# Nanobody variants against a Capnocytophaga HEAT repeat protein

The site on this target, a HEAT repeat domain-containing protein from Capnocytophaga, posed a mixed chemical problem. Its helices and loops placed aromatic and aliphatic side chains among charged ones, so a binder had to cover greasy surface without stranding charges away from water. Every structure and binding effect described here was predicted by computation, not measured.

Target sequence: MEEQIQELLNSIPQGVTYTTFPEELEPEDISQERIDGLKKLLTHEDVFIELSAAKLLCAWGIDEGFKALIQLYEAGKTEGYFTHRLHGYEGTAEQLLWVLLCYQSTKEEISEEAGEKAQQQIRPYVKQLLQKVHNPEQWKKYVEGIIN

Starting nanobody sequence: AVQLQASGGGFVQPGGSLRLSCAASGFTFSRYLMGWFRQAPGKEREFVSAIIFLNNTAYYADSVKGRFTISRDNSKNTVYLQMNSLRAEDTATYYCAALRGFNFDFENPDAYDYWGQGTQVTVSS

Modelled complex:
Amino acid sequence: MEEQIQELLNSIPQGVTYTTFPEELEPEDISQERIDGLKKLLTHEDVFIELSAAKLLCAWGIDEGFKALIQLYEAGKTEGYFTHRLHGYEGTAEQLLWVLLCYQSTKEEISEEAGEKAQQQIRPYVKQLLQKVHNPEQWKKYVEGIIN
Amino acid sequence: AVQLQASGGGFVQPGGSLRLSCAASGFTFSRYLMGWFRQAPGKEREFVSAIIFLNNTAYYADSVKGRFTISRDNSKNTVYLQMNSLRAEDTATYYCAALRGFNFDFENPDAYDYWGQGTQVTVSS
Repeated sequence: MEEQIQELLNSIPQGVTYTTFPEELEPEDISQERIDGLKKLLTHEDVFIELSAAKLLCAWGIDEGFKALIQLYEAGKTEGYFTHRLHGYEGTAEQLLWVLLCYQSTKEEISEEAGEKAQQQIRPYVKQLLQKVHNPEQWKKYVEGIIN
Repeated sequence: AVQLQASGGGFVQPGGSLRLSCAASGFTFSRYLMGWFRQAPGKEREFVSAIIFLNNTAYYADSVKGRFTISRDNSKNTVYLQMNSLRAEDTATYYCAALRGFNFDFENPDAYDYWGQGTQVTVSS
């Protein structure tokens, strides 16, 4: 059971050499079986597992992942679960911003219309998160096209 | 294996135009900031332009603002540099480079993860 959850969240398919990060997998290397398994984790009792699945699905452009992530964020359940690898302050806002940008970018690769819809969906949350990040002026450069 | 293949260089008269292309493979292009750098003989590699994975968010060195336009096409894994109003001082080998994720130090060549072999641009009368 724990091995299955770890594989869903963290594995890189055999033969994939272009990344070691699951959130960077191309669509052809993401099986529907894996997506379905991650969707089941969106109701998991452990908030860390639920959030991890929502984050990954959202980065892959899966609508249910975006919705679950926003619900967790609005409920105040994202605090303290994202930490910096290097050091410094808690990076919850920065990691959420990055995942939302990945969502928009992935939708745009599907079509211009899907990308524009995703941009409208994330814009209010990007604006809120900009008020919470440690380096707001530097982040503003990255999100300028979303908020303007 | 990561590959960044720059092309489109050549000889051009002052005031002319060139369009550089950089085709990428071996990494998730849509998650990388793409940059253009240039190096003239005897000089250090200098920042020219960068574009994040969002096509409309681009940065330029002061020396090229208004003359150069960077763009990207994620469906083709390719970044472009349109160079207009070229000057003799633009003569250099132009390199494309890739930087994973977000990194605010994108004008620093040492921050980049992958580099192309470059394409020569020569502006001469």

Numbering runs sequentially along each chain and follows no antibody scheme. In the starting model, the binder's CDR1 met target Glu24, Thr106 and Glu109. Its CDR2 lay against target Trp98, Tyr142 and Ile146, while its CDR3 paired with target Glu23 and Glu24 and covered Trp98, Trp139 and Tyr142. Each trial made two replacements in the baseline, meaning the best binder up to that point.

1. Phenylalanine 53 to tryptophan, with phenylalanine 104 to proline, was predicted to be very harmful. Binder Phe53 had rested against target Trp98 and Ser105, and binder Phe104 against target Asn135, Gln138, Trp139 and Tyr142. The variant could not be placed reliably, leaving no new contacts to explain the result.

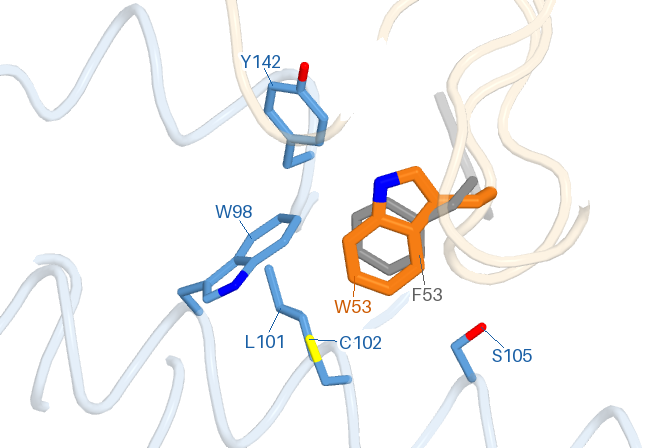
Phenylalanine 53 to tryptophan, with the old side chain gray, the new one orange, and target residues including Trp98 and Tyr142 blue. Only one of the repeated predictions is pictured each time, with dashes for its possible hydrogen bonds; a bond that most other predictions lack is treated as absent in the text.

2. Serine 30 to lysine, with asparagine 103 to phenylalanine, was inferior by the score. Binder Lys30 formed salt bridges with target Glu26 and Glu109, while position 103 traded a backbone hydrogen bond to target Tyr142 for contact with His84. The binder shifted and lost hydrogen bonds to the backbone of target Glu24 and Ala59, which may have outweighed the gains.

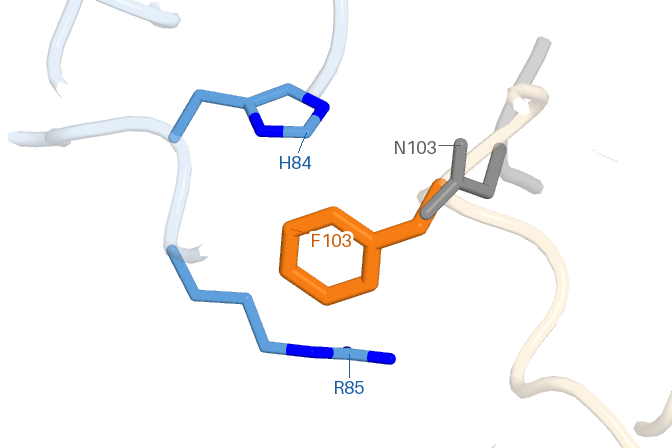
Asparagine 103 to phenylalanine near target His84 and Arg85, with the old binder laid onto the new pose.

3. With phenylalanine 53 to tryptophan and tyrosine 59 to asparagine, the modelled interface deteriorated sharply. Binder Tyr59 had hydrogen-bonded to the backbone of target Lys141, which the shorter asparagine might not reach. No dependable pose emerged, however, and neither replacement could be singled out.

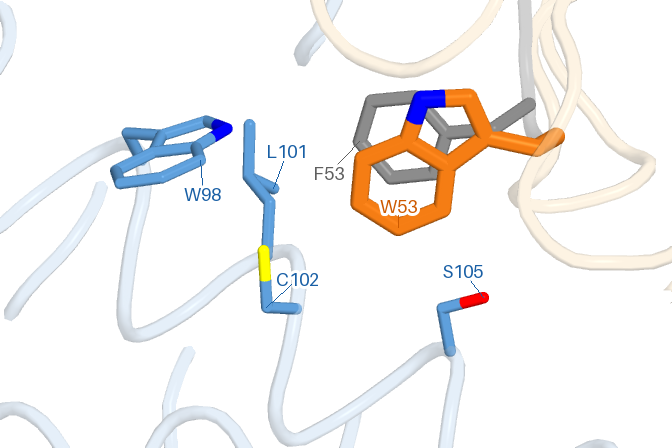
Phenylalanine 53 to tryptophan beside target Trp98, Leu101, Cys102 and Ser105.

4. Arginine 31 to tyrosine and tyrosine 59 to alanine gave a far inferior design by the score. Binder Arg31 had touched target Glu24 and Cys102 and hydrogen-bonded to Thr106 and the Ala59 backbone. A rigid ring probably could not reproduce that network, and alanine lacked the hydroxyl of binder Tyr59, but the variant's placement was uncertain.

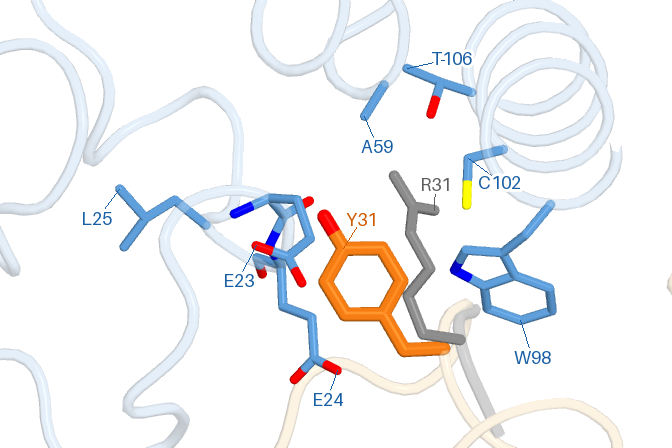
Arginine 31 to tyrosine, laid onto the earlier pose, near target Glu24, Ala59 and Thr106.

5. Threonine 28 to isoleucine, with phenylalanine 102 to tyrosine, was predicted to be strongly harmful. Binder Thr28 had hydrogen-bonded to the backbone of target Glu24, and binder Phe102 had sat among target Trp98, Trp139 and Tyr142. One hydroxyl was removed and another added, but no trustworthy pose showed which mattered.

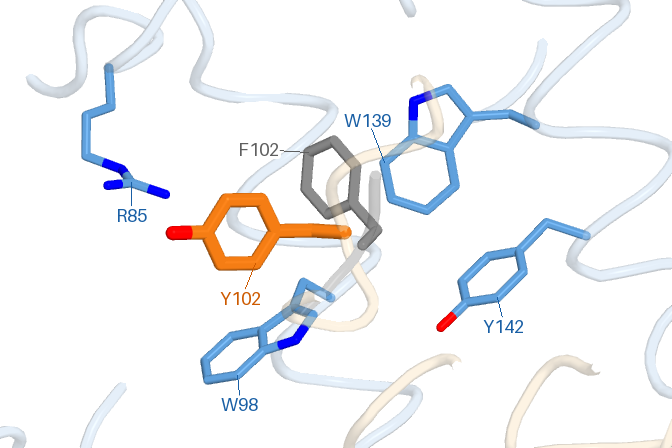
Phenylalanine 102 to tyrosine among target Arg85, Trp98, Trp139 and Tyr142.

6. With leucine 54 to tyrosine and phenylalanine 104 to proline, the modelled interface improved greatly. Binder Leu54 had touched only target Ile146, whereas the tyrosine also reached Leu101, Val143 and Gly145 and hydrogen-bonded to the Tyr142 backbone. Binder Pro104 kept contact with target Gln138, Trp139 and Tyr142. Fuller coverage of the nonpolar patch and a stiffer loop may both have contributed. Both replacements entered the baseline.

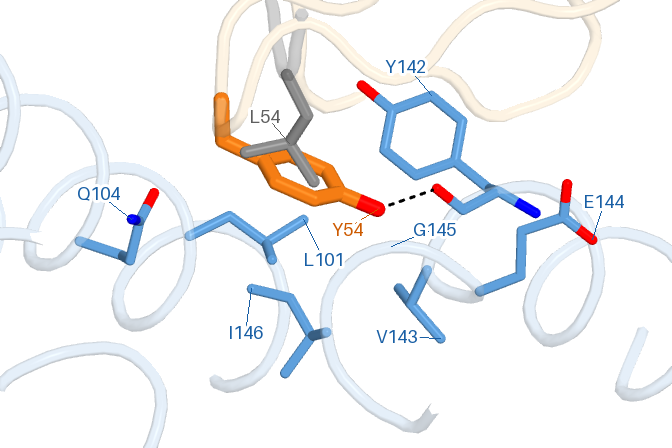
Leucine 54 to tyrosine beside target Leu101, Tyr142, Val143 and Ile146.

7. Serine 30 to arginine, with threonine 57 to arginine, was superior by the score. Binder Ser30 had only grazed the surface, but Arg30 formed salt bridges with target Glu26 and Glu109. Binder position 57 exchanged contact with target Gly145 for a salt bridge to Glu144. Long, positive side chains plausibly suited these acidic spots, and both were carried forward.

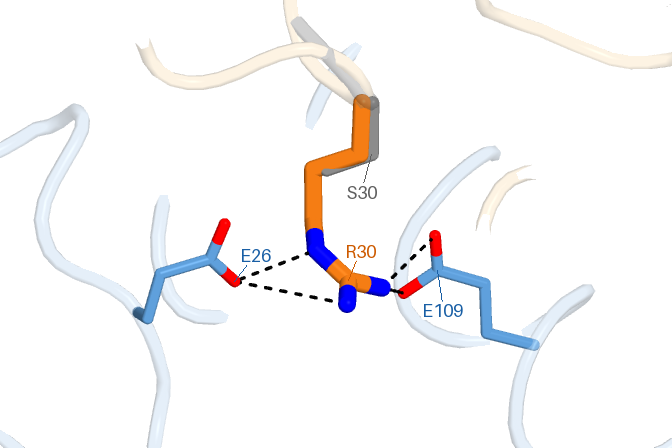
Serine 30 to arginine with target Glu26 and Glu109.

8. Tyrosine 32 to proline and isoleucine 52 to glutamate made the modelled interface deteriorate severely. Binder Tyr32 had scarcely met target Glu24, while binder Ile52 had leaned on target Tyr142. Proline may have distorted CDR1, or glutamate may have put a charge against the ring. Without a credible pose, both ideas remained conjecture.

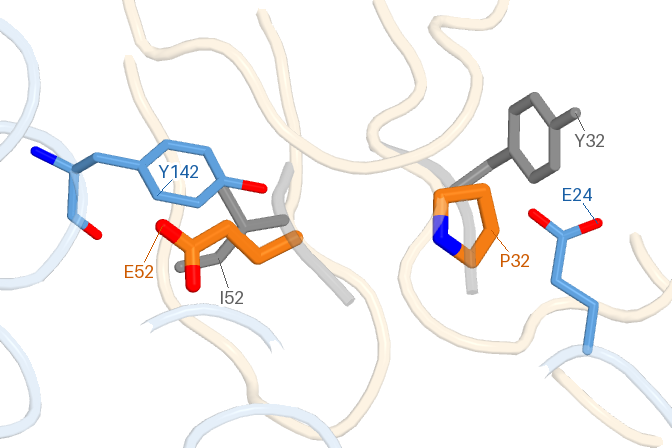
Isoleucine 52 to glutamate and tyrosine 32 to proline, laid onto the earlier pose, with target Glu24 and Tyr142.

9. Phenylalanine 53 to tryptophan, with phenylalanine 102 to aspartate, was predicted to be helpful. Binder Trp53 retained contact with target Leu101, Cys102 and Ser105, added Trp98, and hydrogen-bonded to Tyr142. Binder position 102 gave up target Leu86 and His87 for a salt bridge with Arg85, still touching Trp98. Both replacements joined the baseline. The same tryptophan had appeared in trials 1 and 3, so its effect apparently depended on the surrounding sequence.

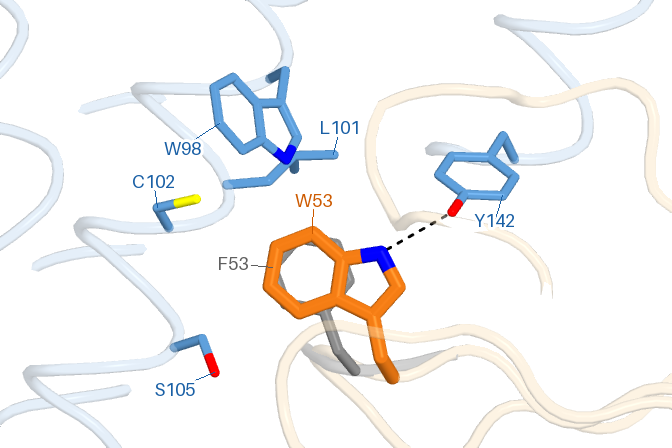
Phenylalanine 53 to tryptophan among target Trp98, Leu101, Cys102, Ser105 and Tyr142.

10. After leucine 33 to isoleucine and tyrosine 54 to alanine, the modelled interface deteriorated. Binder Ile33 touched target Tyr142 as leucine had. Binder Ala54 made only glancing contacts, losing the tyrosine's packing against target Leu101 and Ile146 and its hydrogen bond. The missing ring seemed the likelier cause.

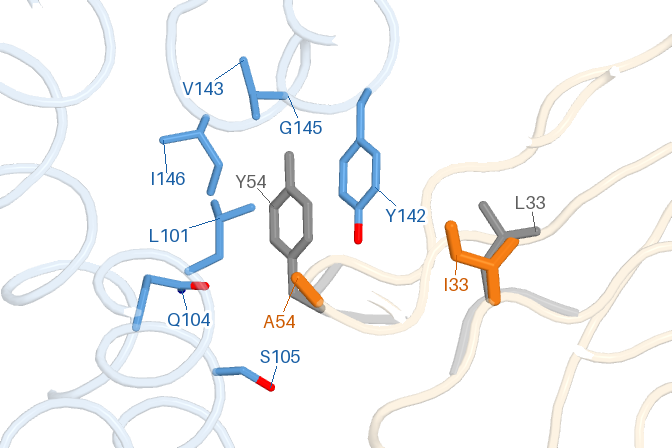
Tyrosine 54 to alanine and leucine 33 to isoleucine near target Leu101, Tyr142 and Ile146.

11. Leucine 33 to asparagine, with tyrosine 54 to phenylalanine, was predicted to be harmless, and the baseline stayed. Binder Phe54 lost the hydrogen bond to the target backbone but lay against Leu101, Tyr142, Val143 and Ile146. The ring appeared to matter more than its hydroxyl, although a new hydrogen bond from binder Asn33 to target Tyr142 may have compensated.

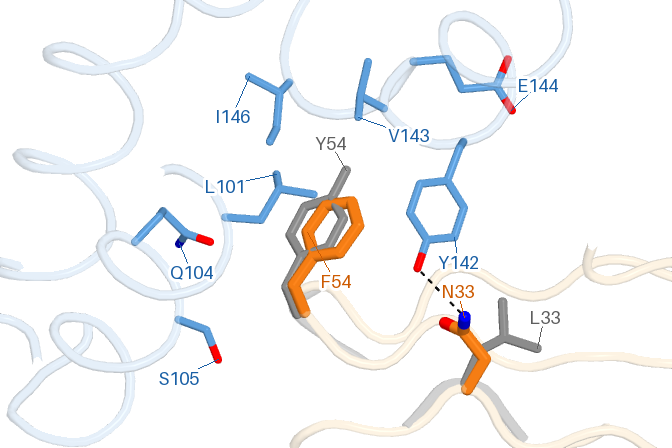
Tyrosine 54 to phenylalanine and leucine 33 to asparagine near target Leu101, Tyr142 and Val143.

12. By the score, tyrosine 54 to leucine with aspartate 102 to serine was far inferior. Binder Leu54 touched target Leu101 and Ser105 but lost Ile146 and the bond to Tyr142. Binder Ser102 stayed against target Trp98 without the salt bridge to Arg85. Losing the ring, the charge or both could have accounted for the drop.

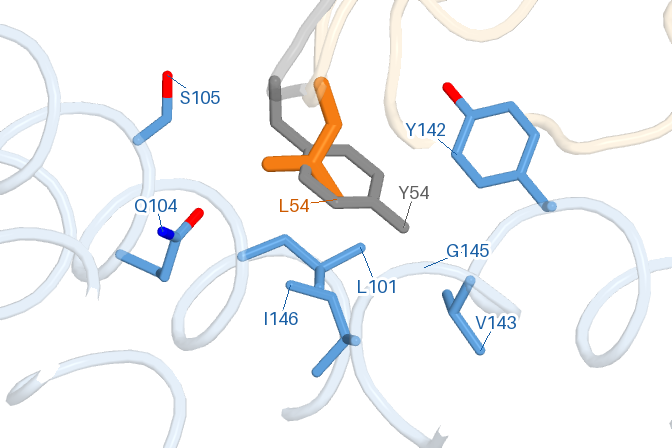
Tyrosine 54 to leucine beside target Leu101, Ser105, Tyr142 and Ile146.

13. Arginine 100 to tyrosine and aspartate 102 to tyrosine were together predicted to be very harmful. The binder lost its salt bridges to target Glu24 and Arg85. Its Tyr100 hydrogen-bonded to target Glu23, and its Tyr102 spread over target Arg85, Gln95, Trp98 and Trp139. Aromatic contact seemed a poor substitute for paired charges here.

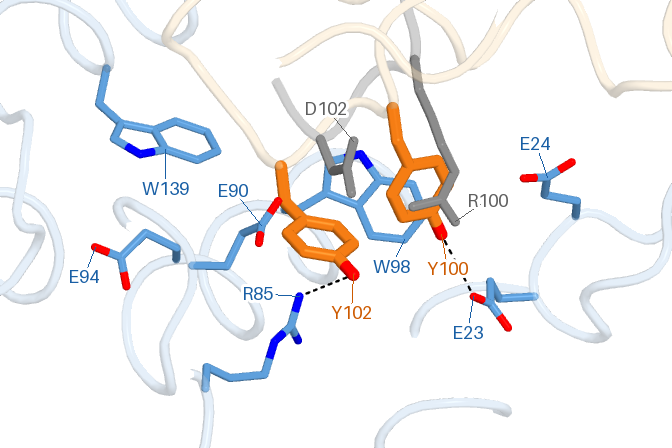
Aspartate 102 to tyrosine and arginine 100 to tyrosine near target Glu23, Glu24, Arg85 and Trp98.

14. With phenylalanine 27 to isoleucine and tryptophan 53 to leucine, the modelled interface deteriorated greatly. Either residue at binder position 27 merely brushed target Tyr18. Binder Leu53 kept only target Trp98, giving up Leu101, Cys102, Ser105 and the hydrogen bond to Tyr142. That suggested the lost indole was responsible, though position 27 might also have shaped CDR1.

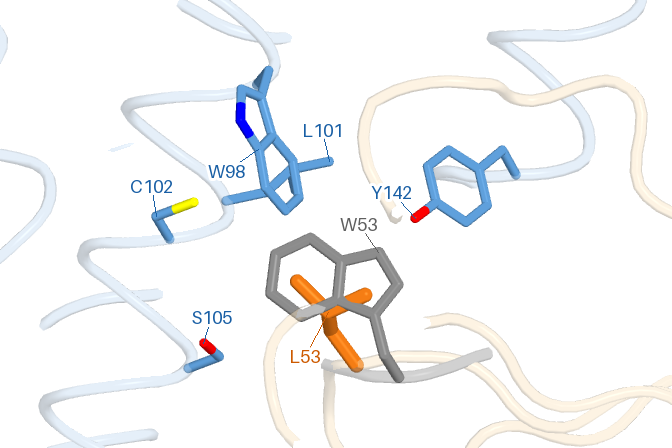
Tryptophan 53 to leucine among target Trp98, Leu101, Cys102, Ser105 and Tyr142.

15. Arginine 30 to serine, with tyrosine 54 to phenylalanine, was about equal by the score and was not carried forward. Binder Ser30 lost the salt bridges to target Glu26 and Glu109, while binder Phe54 packed as in trial 11. Those bridges may have been worth little, as is common where water competes for the charges.

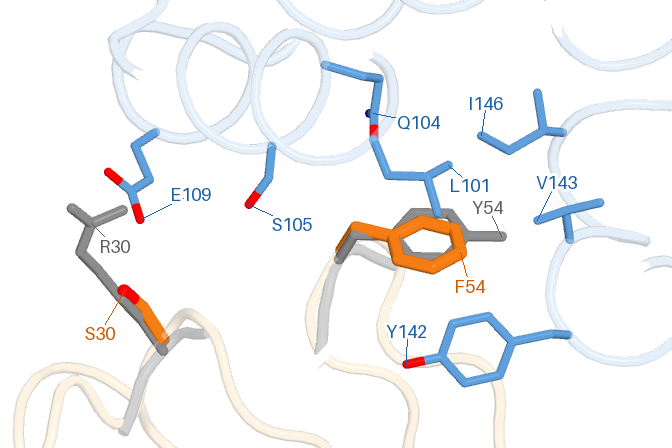
Tyrosine 54 to phenylalanine and arginine 30 to serine near target Leu101, Glu109, Tyr142 and Ile146.

The best design overall came from trial 9. It was far superior to the start by the score, and its interface was modelled with confidence. It differed from the start in carrying Arg30, Trp53, Tyr54, Arg57, Asp102 and Pro104.

Final sequence: AVQLQASGGGFVQPGGSLRLSCAASGFTFRRYLMGWFRQAPGKEREFVSAIIWYNNRAYYADSVKGRFTISRDNSKNTVYLQMNSLRAEDTATYYCAALRGDNPDFENPDAYDYWGQGTQVTVSS

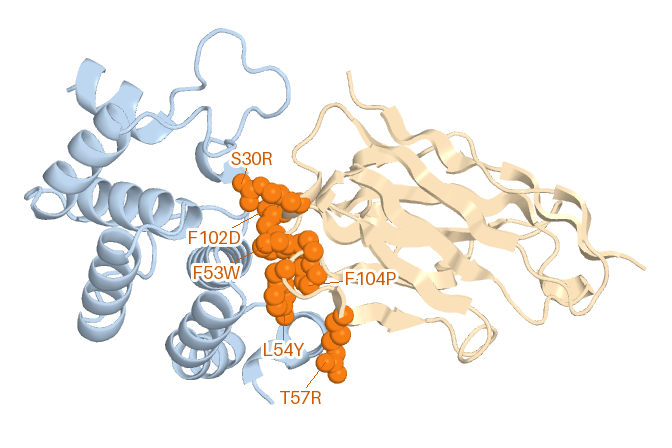
The whole final complex, with the target pale blue, the binder pale orange, and side chains that differ from the start as orange spheres.

Because replacements came in pairs, the preferences at single positions remained inferences. The predictions favored an aromatic CDR2, with tryptophan at binder position 53 against target Trp98, Leu101 and Cys102, and tyrosine or phenylalanine at 54 against target Leu101 and Ile146. Binder Leu33, Ile52, Pro104 and Phe106 surrounded target Tyr142.

Around that core, they favored complementary charges: binder Arg100 for target Glu24, binder Asp102 for target Arg85, and binder Arg57 for target Glu144. Binder Arg30 appeared dispensable, while its Thr28, Arg31 and Tyr59 supplied hydrogen bonds to the target backbone that seemed worth keeping. The predictions disfavored variants that removed those bonds, put smaller aliphatic side chains at 53 or 54, exchanged the charges at 100 and 102 for rings, or combined proline at 32 with an acid at 52.